Fitting a minibinder to a TPR repeat-containing protein

How do you cover a protein surface that is both oily and charged? This site, on a TPR repeat-containing protein from Desulfovibrionaceae, mixes leucines, isoleucines, prolines and aromatic rings with acidic and basic side chains. Hiding the nonpolar groups from water is generally favorable, but burying a charge without a partner is costly, and a binder has to balance the two.

The target sequence, which may be a single domain of the protein, is: MAINAFEGLDYPIKGVFSTDREMKIGFGATKRTVMQNVLVFVEQDKGGRIWGQVINENDIPSGERFVISQEELLEAYLPDPSVYHKRVLPAVRNLNKTISRAERHRSHGELFSAEYEFNNALQIDEENVRATFGLGLVYLDRADSQKAQQVFERLILLDAAFESPHKHMFNEFGIKLRKNSMYEESLRFYARAAELAGDDDHLMYNIARSLLESGDNDGAVRYMKKALALNPDLREARMLSKFLEKKT

The starting design is a helical minibinder of 67 residues: SPLEALRRLARRFPKWVGRLESSYRAARRGENREENEEEVDFMIEILARFGGVDEEVLREALRRVVR

The predicted pose of the binder on its target:
Amino acid sequence: MAINAFEGLDYPIKGVFSTDREMKIGFGATKRTVMQNVLVFVEQDKGGRIWGQVINENDIPSGERFVISQEELLEAYLPDPSVYHKRVLPAVRNLNKTISRAERHRSHGELFSAEYEFNNALQIDEENVRATFGLGLVYLDRADSQKAQQVFERLILLDAAFESPHKHMFNEFGIKLRKNSMYEESLRFYARAAELAGDDDHLMYNIARSLLESGDNDGAVRYMKKALALNPDLREARMLSKFLEKKT
Amino acid sequence: SPLEALRRLARRFPKWVGRLESSYRAARRGENREENEEEVDFMIEILARFGGVDEEVLREALRRVVR
């Protein structure tokens, strides 16, 4: 009778479903609630939890994920595998190709071409984490602090930007903020990362580095000690610690 | 029985079973056969997984119910 345990492990639910959601339309005294049918990308994780994410008008799963129970999936949702295979999958693949092309342009120093392609991606999915990071990195590479600041303000609001799949990108972004003398932004960025993803030795060191360069020596010492507590063998933190001890 | 299993699922999940029946019927009529067969297979897999009923039992029930 335990057949579902083995069968469920090999092929988790993944696809597009439709459901009705409440929406308010109208203004002022004429507001009313209507039910509107929306498309949702549904994916089951390794722990068996079922996640949903609304599909935007460009057929991209976008925005905040939410949990769906097994019963709710069968009571309130209807599958649409045709939309998944014929619309959503091709749209996601094309968006990913645009972003990859932009990333390749940036890696080759072709910063205006990269900017163009990242902006194209953001027109399709304005909450796209990879494209938002990429655009910000383009502006930081170009030393365009004003435009980098504008992207930073959008990026800090995207919780997904600080999740594990994006760790390489958010680390690079924070370092480049510091190297562009955007110390407040660098510190806000690392603080947000620590809040959402937890502490690590390199994160604590990067905070200490930004504090030092902004003139807060006491803060730099505190965070350097945190980095060494997490990894006593972190060479950069040991060197910084010796430097700071000589200055006291 | 197959019919009883399908009726139990229809009572709990009437929209799903209704969609399953209509897609099965459309596939049998040759209407967008590949798409409707894909939808039927996907829905049966999910219903069987959550309901603990063999997929073949659900398919047999559909054969008996759909004209």
């Amino acid at each position: 009778m335990a057949i579902n345990a083995f069968e469920g492990l090999d092929y988790p639910i993944k696809g597009v479903f439709s459901t009705d959601r409440e929406m308010k339309i109208g203004f002022g005294a004429t507001k009313r609630t209507v039910m509107q049918n929306v498309l949702v990308f549904v994916e089951q994780d390794k722990g068996g939890r079922i996640w949903g994410q609304v599909i935007n008008e460009n057929d991209i799963p976008s925005g905040e994920r939410f949990v769906i129970s097994q019963e709710e999936l069968l009571e309130a949702y209807l599958p649409d595998p045709s939309v998944y295979h014929k619309r959503v999958l091709p749209a996601v693949r094309n968006l990913n190709k645009t972003i990859s092309r932009a990333e390749r342009h940036r890696s080759h120093g072709e910063l205006f071409s990269a900017e163009y392609e990242f902006n194209n991606a953001l027109q399709i999915d304005e909450e796209n984490v990879r494209a938002t990071f990429g655009l910000g990195l383009v502006y930081l590479d170009r030393a365009d602090s004003q435009k980098a600041q504008q992207v930073f303000e959008r990026l800090i609001l995207l919780d997904a930007a600080f999740e594990s799949p994006h760790k390489h990108m958010f680390n690079e972004f924070g370092i480049k903020l510091r190297k562009n003398s955007m110390y407040e932004e660098s510190l806000r960025f690392y603080a947000r990362a620590a809040e959402l993803a937890g502490d690590d030795d390199h994160l604590m060191y990067n905070i200490a580095r930004s504090l030092l360069e902004s003139g807060d020596n006491d803060g730099a010492v505190r965070y350097m000690k945190k980095a060494l507590a997490l990894n006593p063998d972190l060479r950069e933190a040991r060197m910084l610690s010796k430097f700071l001890e000589k200055k006291t | 029985s197959p019919l009883e299993a399908l009726r139990r699922l229809a009572r709990r999940f009437p929209k799903w079973v209704g969609r399953l029946e209509s897609s099965y019927r459309a596939a049998r009529r040759g209407e967008n056969r590949e798409e409707n067969e894909e939808e039927v297979d996907f829905m049966i897999e999910i219903l069987a997984r959550f309901g603990g009923v063999d997929e073949e039992v659900l398919r047999e029930a559909l054969r008996r119910v759909v004209r």

All the structures and binding effects described here are computed, and none has been observed in an experiment. In each trial, a script makes one or more swaps in the working design, the best design so far, and the variant is compared with it.

At the start, the binder's third helix runs along the site, placing Phe42, Met43, Ile46 and Phe50 against a surface that includes the target's Ile13, Phe17, Leu74 and Pro79. The binder's second helix supplies Trp16 and Arg19, and its first supplies Arg12.

Trial 1 is K15Y+E38T+L47R. The modelled interaction gets much weaker, and the starting design stays. Beforehand, the binder's Glu38, in the third helix, rests on target Pro81 and hydrogen bonds to target His85. The binder's Lys15 only grazes target Glu75 and Leu78, as its Leu47 does target Leu74. The variant cannot be placed reliably, so there are no new contacts to read. Threonine may be too short to reach the histidine, and arginine may put a charge somewhere oily, but no single swap can be blamed.

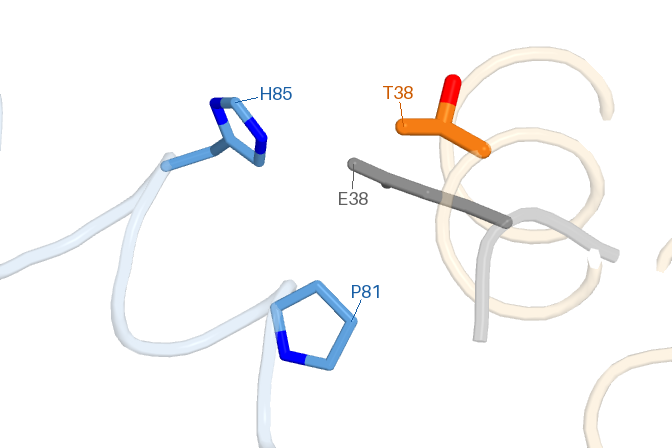
E38T beside target Pro81 and His85, with the old side chain in gray, the new one in orange and the target's residues in blue. Dashes in these pictures mark polar contacts in a single prediction; a bond that most other predictions lack is treated as absent in the text.

Trial 2 makes E39L in the third helix. This variant is expected to be a stronger binder, and it becomes the working design. The glutamate lay against target Pro81, while the leucine covers both Pro79 and Pro81. Proline rings offer hydrocarbon surface and nothing to pair with a carboxylate, so a nonpolar side chain is probably the better match. Elsewhere, the binder's Trp16 trades a hydrogen bond to the backbone of target Tyr77 for packing against that residue.

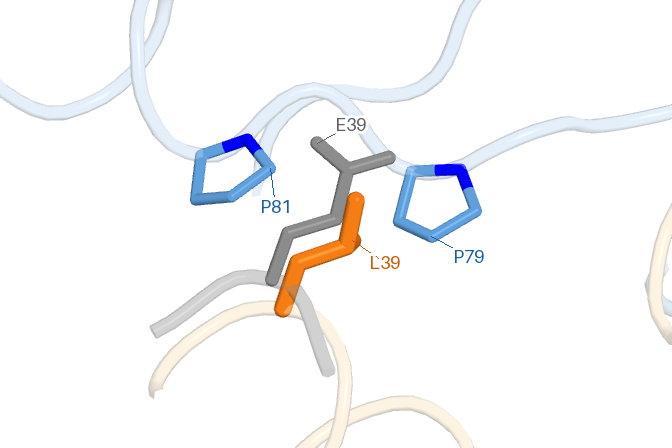
E39L with target Pro79 and Pro81.

Trial 3, E55D, leaves the modelled interaction about as strong as before and is not kept. Neither acid makes a lasting contact with the target from this spot in the fourth helix, so shortening the side chain has little to disturb. The binder's Trp16 picks up target Leu78 and its Glu35 loses a hydrogen bond to target Ser82, with no evident net effect.

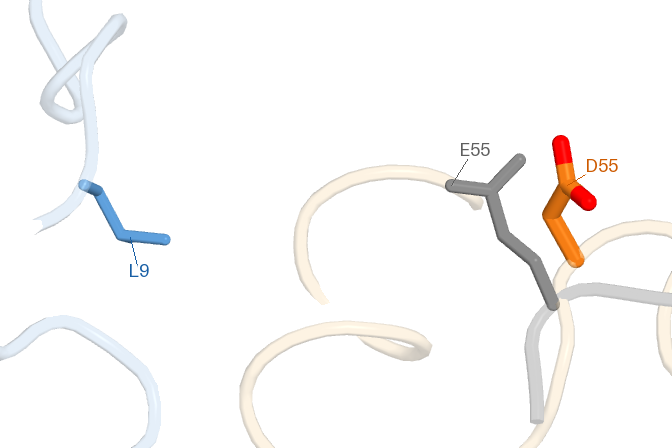
E55D, with target Leu9 drawn.

Trial 4 tries R49K in the third helix. Predicted binding is essentially unchanged, and the arginine stays. It lies against target Leu9 and hydrogen bonds to target Gln44 and the backbone of Tyr11, whereas lysine merely brushes target Ala5, Glu7, Gly8 and Leu9. Other contacts shift too, with the binder's Ile46 moving from target Ile13 to Ala5. The arginine's hydrogen bonds may be worth little more than the bonds to water they replace.

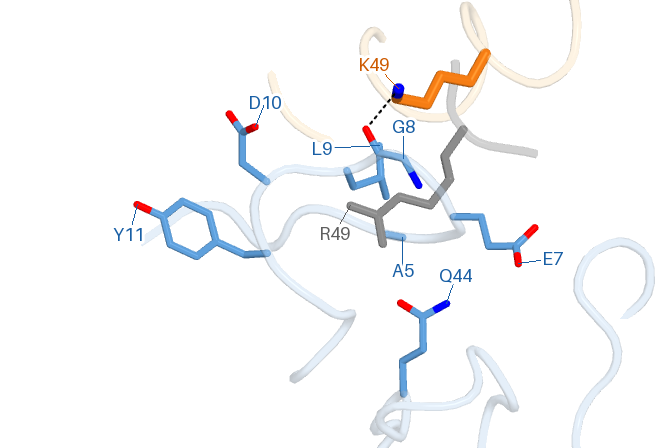
R49K among target residues including Gly8, Leu9, Tyr11 and Gln44.

Trial 5 is L39I. The variant is expected to bind about as well as the working design, which keeps its leucine. Isoleucine holds the contact with target Pro81 but gives up Pro79. That refines the reading of trial 2: replacing the charge with hydrocarbon may matter more than reaching the second proline.

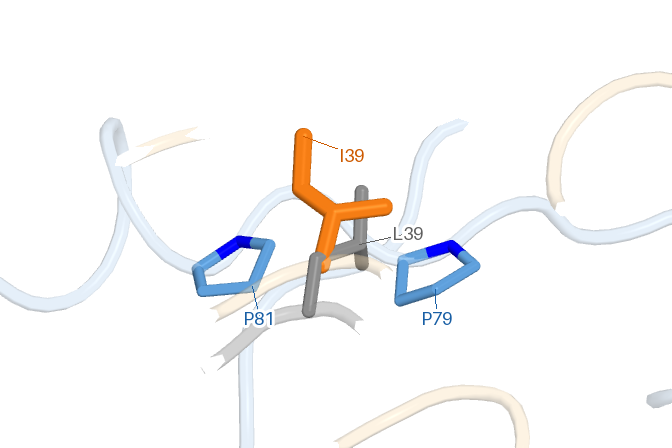
L39I next to target Pro79 and Pro81.

Trial 6 combines F13Y+E45M+F50L. The modelled interaction gets stronger, and all three swaps enter the working design. In the loop after the binder's first helix, Tyr13 keeps the phenylalanine's contacts with target Leu74 and Glu75, and adds packing and a hydrogen bond with target Glu71. In the third helix, Met45 skims target Gly8, where the glutamate had no steady partner. The binder's Leu50 still meets target Ile13, Gln70 and Leu74, though it no longer reaches the target's Ile50.

The binder's Trp16 also regains hydrogen bonds to the target backbone at Leu73 and Tyr77. Tyrosine's hydroxyl is an appealing explanation, since it suits an acidic neighbor while the ring stays in place, but the swaps arrive together and the credit cannot be divided.

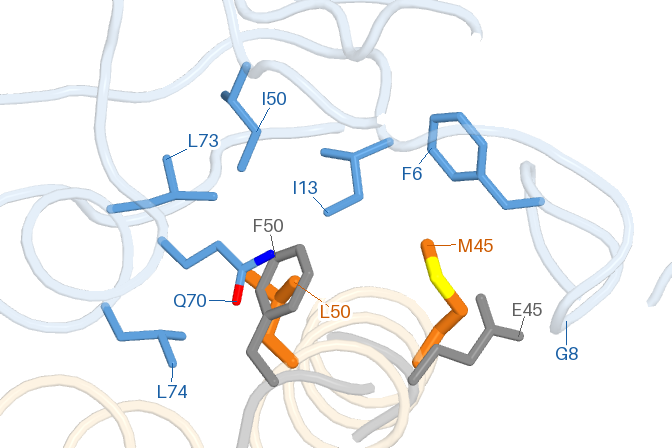
F50L and E45M with target residues including Gly8, Ile13, Ile50, Gln70 and Leu74.

Trial 7 makes W16T in the second helix. Expected binding hardly moves, and the tryptophan is retained. Its large ring system contacts target Phe17, Leu74, Leu78 and Pro79, and the residue hydrogen bonds to the target backbone at Leu73 and Tyr77. Threonine replaces all this with a hydrogen bond to the backbone of target Leu74, and the binder's Ile46 loses touch with target Ile13. The contacts do not explain why so much packing can go at no clear cost.

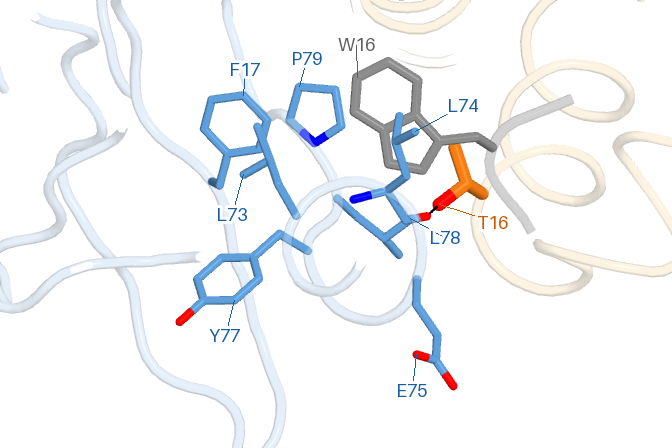
W16T with target residues including Phe17, Leu74, Leu78 and Pro79.

With E35S, trial 8 brings no real change in the modelled interaction, so the swap is dropped. The binder's Glu35, in the third helix, forms a salt bridge with target Lys86, while serine finds no regular partner. Salt bridges open to water often contribute little, which may be the case here.

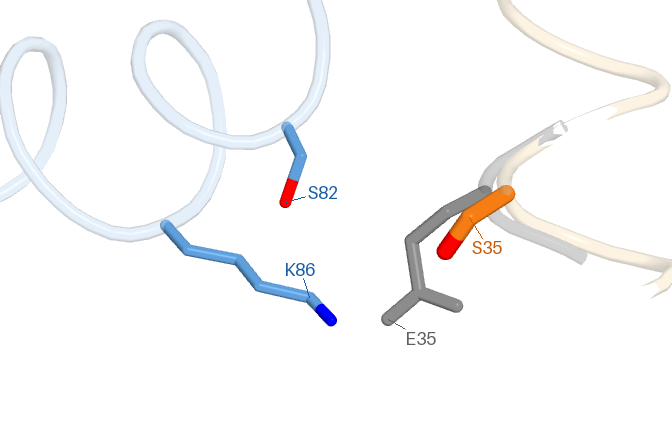
E35S with target Ser82 and Lys86.

Trial 9 is R12K+L39D+M43Q. The result is expected to be a much weaker binder and is discarded. In the working design, Arg12 forms a salt bridge with target Glu71, Leu39 covers target Pro79 and Pro81, and Met43 also leans on Pro79. No dependable bound arrangement emerges for the variant. Putting an acid and an amide where hydrocarbon met the prolines is a plausible cause, consistent with leucine and isoleucine faring better than glutamate at binder position 39. Still, any of the three swaps could contribute.

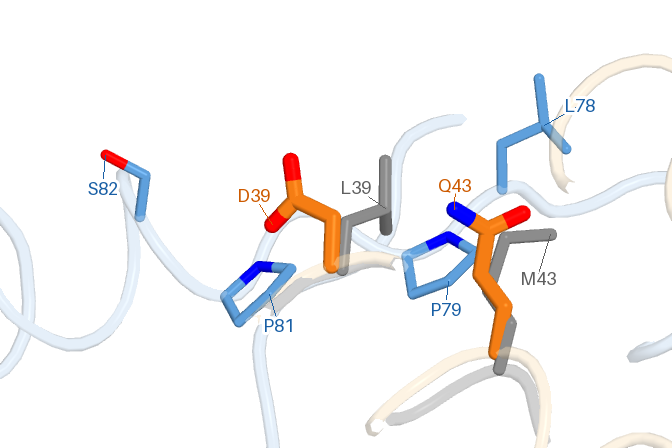
L39D and M43Q, laid onto the earlier design's pose, with target Leu78, Pro79, Pro81 and Ser82.

Trial 10 introduces G51Q toward the end of the third helix. The modelled interaction gets stronger, and the swap is carried forward. Glycine made no steady contact, whereas glutamine reaches target Leu74. Its methylene groups may help cover that leucine, and glutamine also generally favors a helix more than glycine does. Either effect could explain the gain, which comes even as the binder's Trp16 gives up its hydrogen bonds to the target backbone and shifts its packing from target Leu78 to Tyr77.

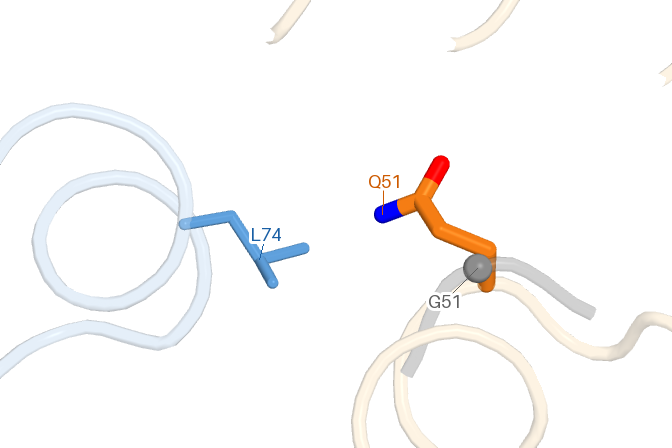
G51Q beside target Leu74.

Trial 11, V65E, is neutral for predicted binding and is not adopted. The position lies in the binder's fourth helix, and neither valine nor glutamate engages the target, which probably explains why a new charge goes unnoticed.

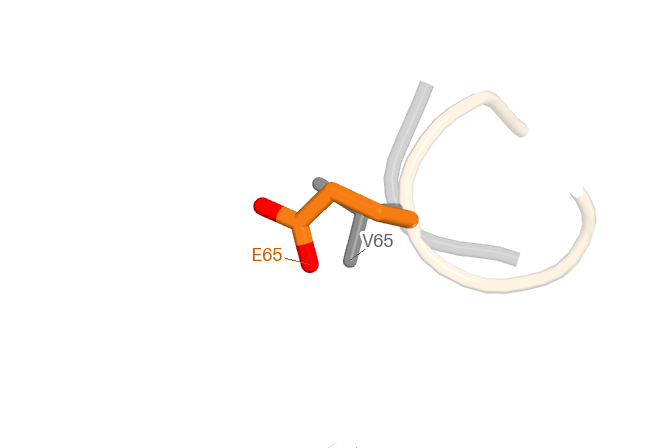
V65E, with no target residue near enough to draw.

Trial 12 puts K15M in the second helix. The modelled interaction holds about level, so lysine remains. The lysine makes only glancing contact with target Asp20, Glu75, Ala76 and Leu78, while methionine settles against Ala76 and Leu78. The added packing may simply offset the loss of a positive charge near the target's acids.

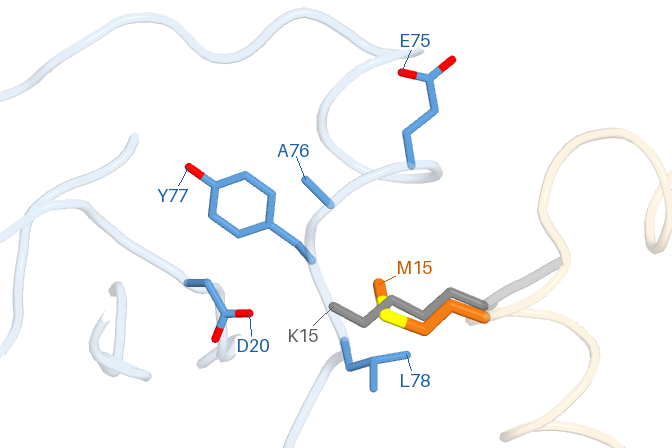
K15M with target residues including Asp20, Glu75, Ala76 and Leu78.

Trial 13 is R67S, at the binder's C-terminus. The variant is expected to be neither a stronger nor a weaker binder, and it is set aside. Neither residue has a stable contact with the target. The binder's Arg12 loses a salt bridge to target Glu75, apparently at little cost.

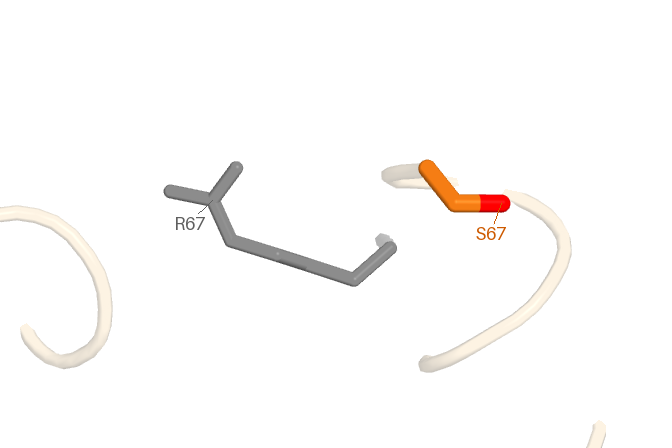
R67S, with no target residue close enough to show.

In trial 14, I46V makes little difference to predicted binding, and isoleucine stays. From the third helix, the isoleucine touches target Ile13 and Phe17. Valine, one carbon smaller, keeps only Ile13. This nonpolar patch seems to tolerate a slightly smaller side chain of the same kind, perhaps because the binder's Trp16 and Phe42 also cover target Phe17.

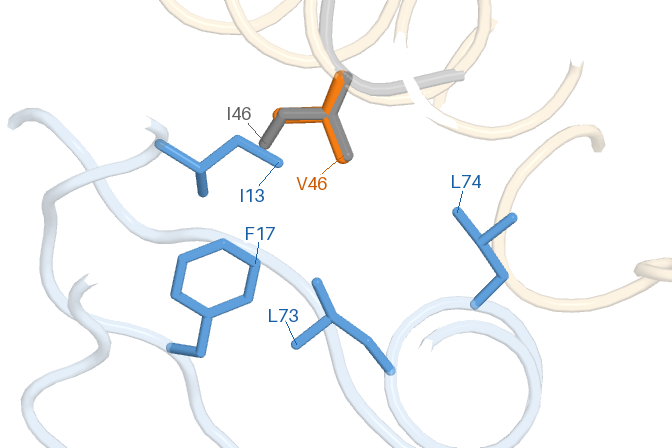
I46V with target Ile13, Phe17, Leu73 and Leu74.

Trial 15 makes R19Q in the second helix. The modelled interaction is much the same, and the swap is not kept. Both side chains lie against target Leu78, which suggests that this contact uses their hydrocarbon stems and does not need a charge. The salt bridge from binder Arg12 to target Glu75 again disappears.

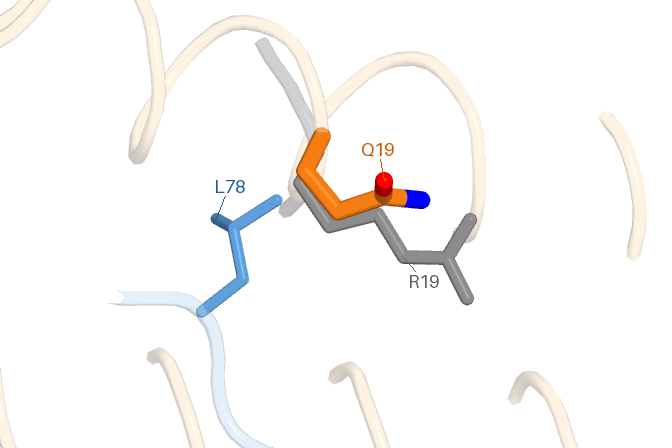
R19Q beside target Leu78.

Trial 16 is R19Q+R28K+D41E. Expected binding stays about where it was, and the working design is unchanged. The binder's Gln19 keeps the contact with target Leu78, and its Arg12 loses target Glu75, just as with R19Q alone. The other two swaps, in the second and third helices, preserve charge at positions that have no steady hold on the target before or after.

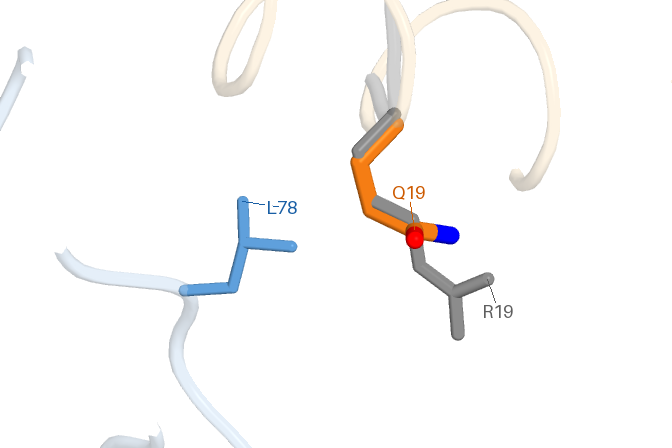
R19Q in the combined variant, with target Leu78.

Trial 17 brings E38N+F42W+I46M, all in the third helix. The modelled interaction becomes far weaker, and the swaps are rejected. The binder's Glu38 had met target Pro81 and His85, and its Phe42 had nestled among target Phe6, Phe17, Pro79 and Pro81. Neither Asn38 nor Trp42 keeps a steady contact. The binder's Met46 retains target Ile13 but loses Phe17, and its Trp16 loses Phe17 as well.

Tryptophan may be too bulky for the space that phenylalanine fills, disrupting the packing around target Phe17. But binder Glu38 is also replaced here, as it was in trial 1, so the loss cannot be pinned on the ring alone.

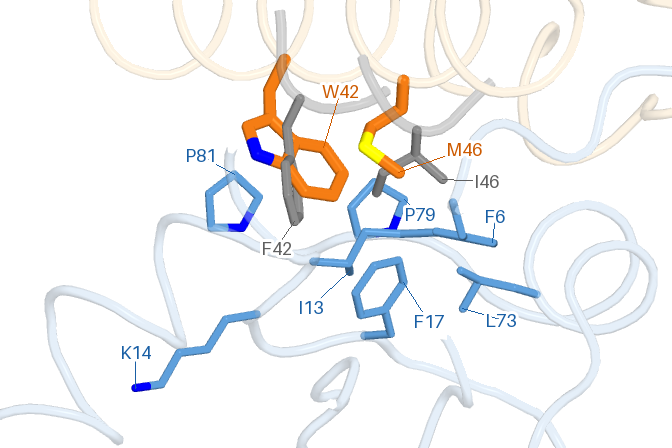
F42W and I46M with target residues including Phe6, Ile13, Phe17, Pro79 and Pro81.

Trial 18 tries R49I. The variant is expected to bind about equally well, and arginine is retained. At this stage the arginine hydrogen bonds to the backbone of target Tyr11, while isoleucine instead sits against target Leu9, Pro12 and Ile13. Taken with the lysine in trial 4, this suggests that the position accepts quite different chemistries.

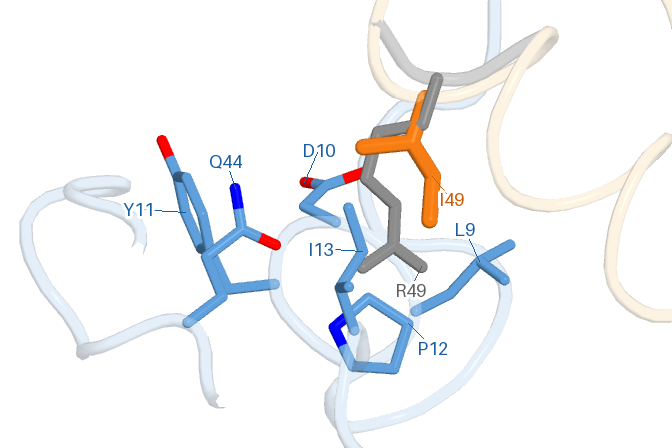
R49I with target residues including Leu9, Tyr11, Pro12 and Ile13.

The best design overall is the one made in trial 10, which carries F13Y+E39L+E45M+F50L+G51Q. It is expected to be a much stronger binder than the starting design, and its interface is predicted with confidence.

Its sequence is: SPLEALRRLARRYPKWVGRLESSYRAARRGENREENEELVDFMIMILARLQGVDEEVLREALRRVVR

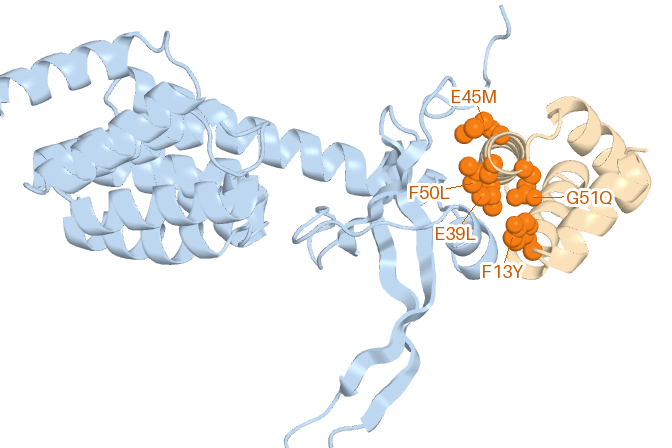
The whole final complex, with the target in pale blue, the binder in pale orange and the side chains that differ from the start as orange spheres.

The predictions favor a binder that lays a largely nonpolar helical face across the target's Ile13, Phe17, Leu74, Pro79 and Pro81. The clearest evidence comes from single swaps. Binder position 39 does better with leucine than with glutamate beside the prolines, and isoleucine serves about equally. Position 51 does better with glutamine than with glycine beside target Leu74. The binder's Phe42, Met43, Leu47 and Leu50 complete this face, along with isoleucine or valine at 46. Around it, the favored design pairs its Tyr13 with target Glu71 and its Glu38 with target His85, although the support for both comes only from combined swaps.

There is more freedom at binder positions 15, 19, 35 and 49, and even at 16 despite its extensive contacts, while the swaps tried away from the interface bring no predicted gain. The changes to avoid, with the caution that each was tested only in company, are putting charged or polar groups at binder positions 39, 43 and 47, shortening Glu38 to a neutral residue, and enlarging Phe42 to tryptophan.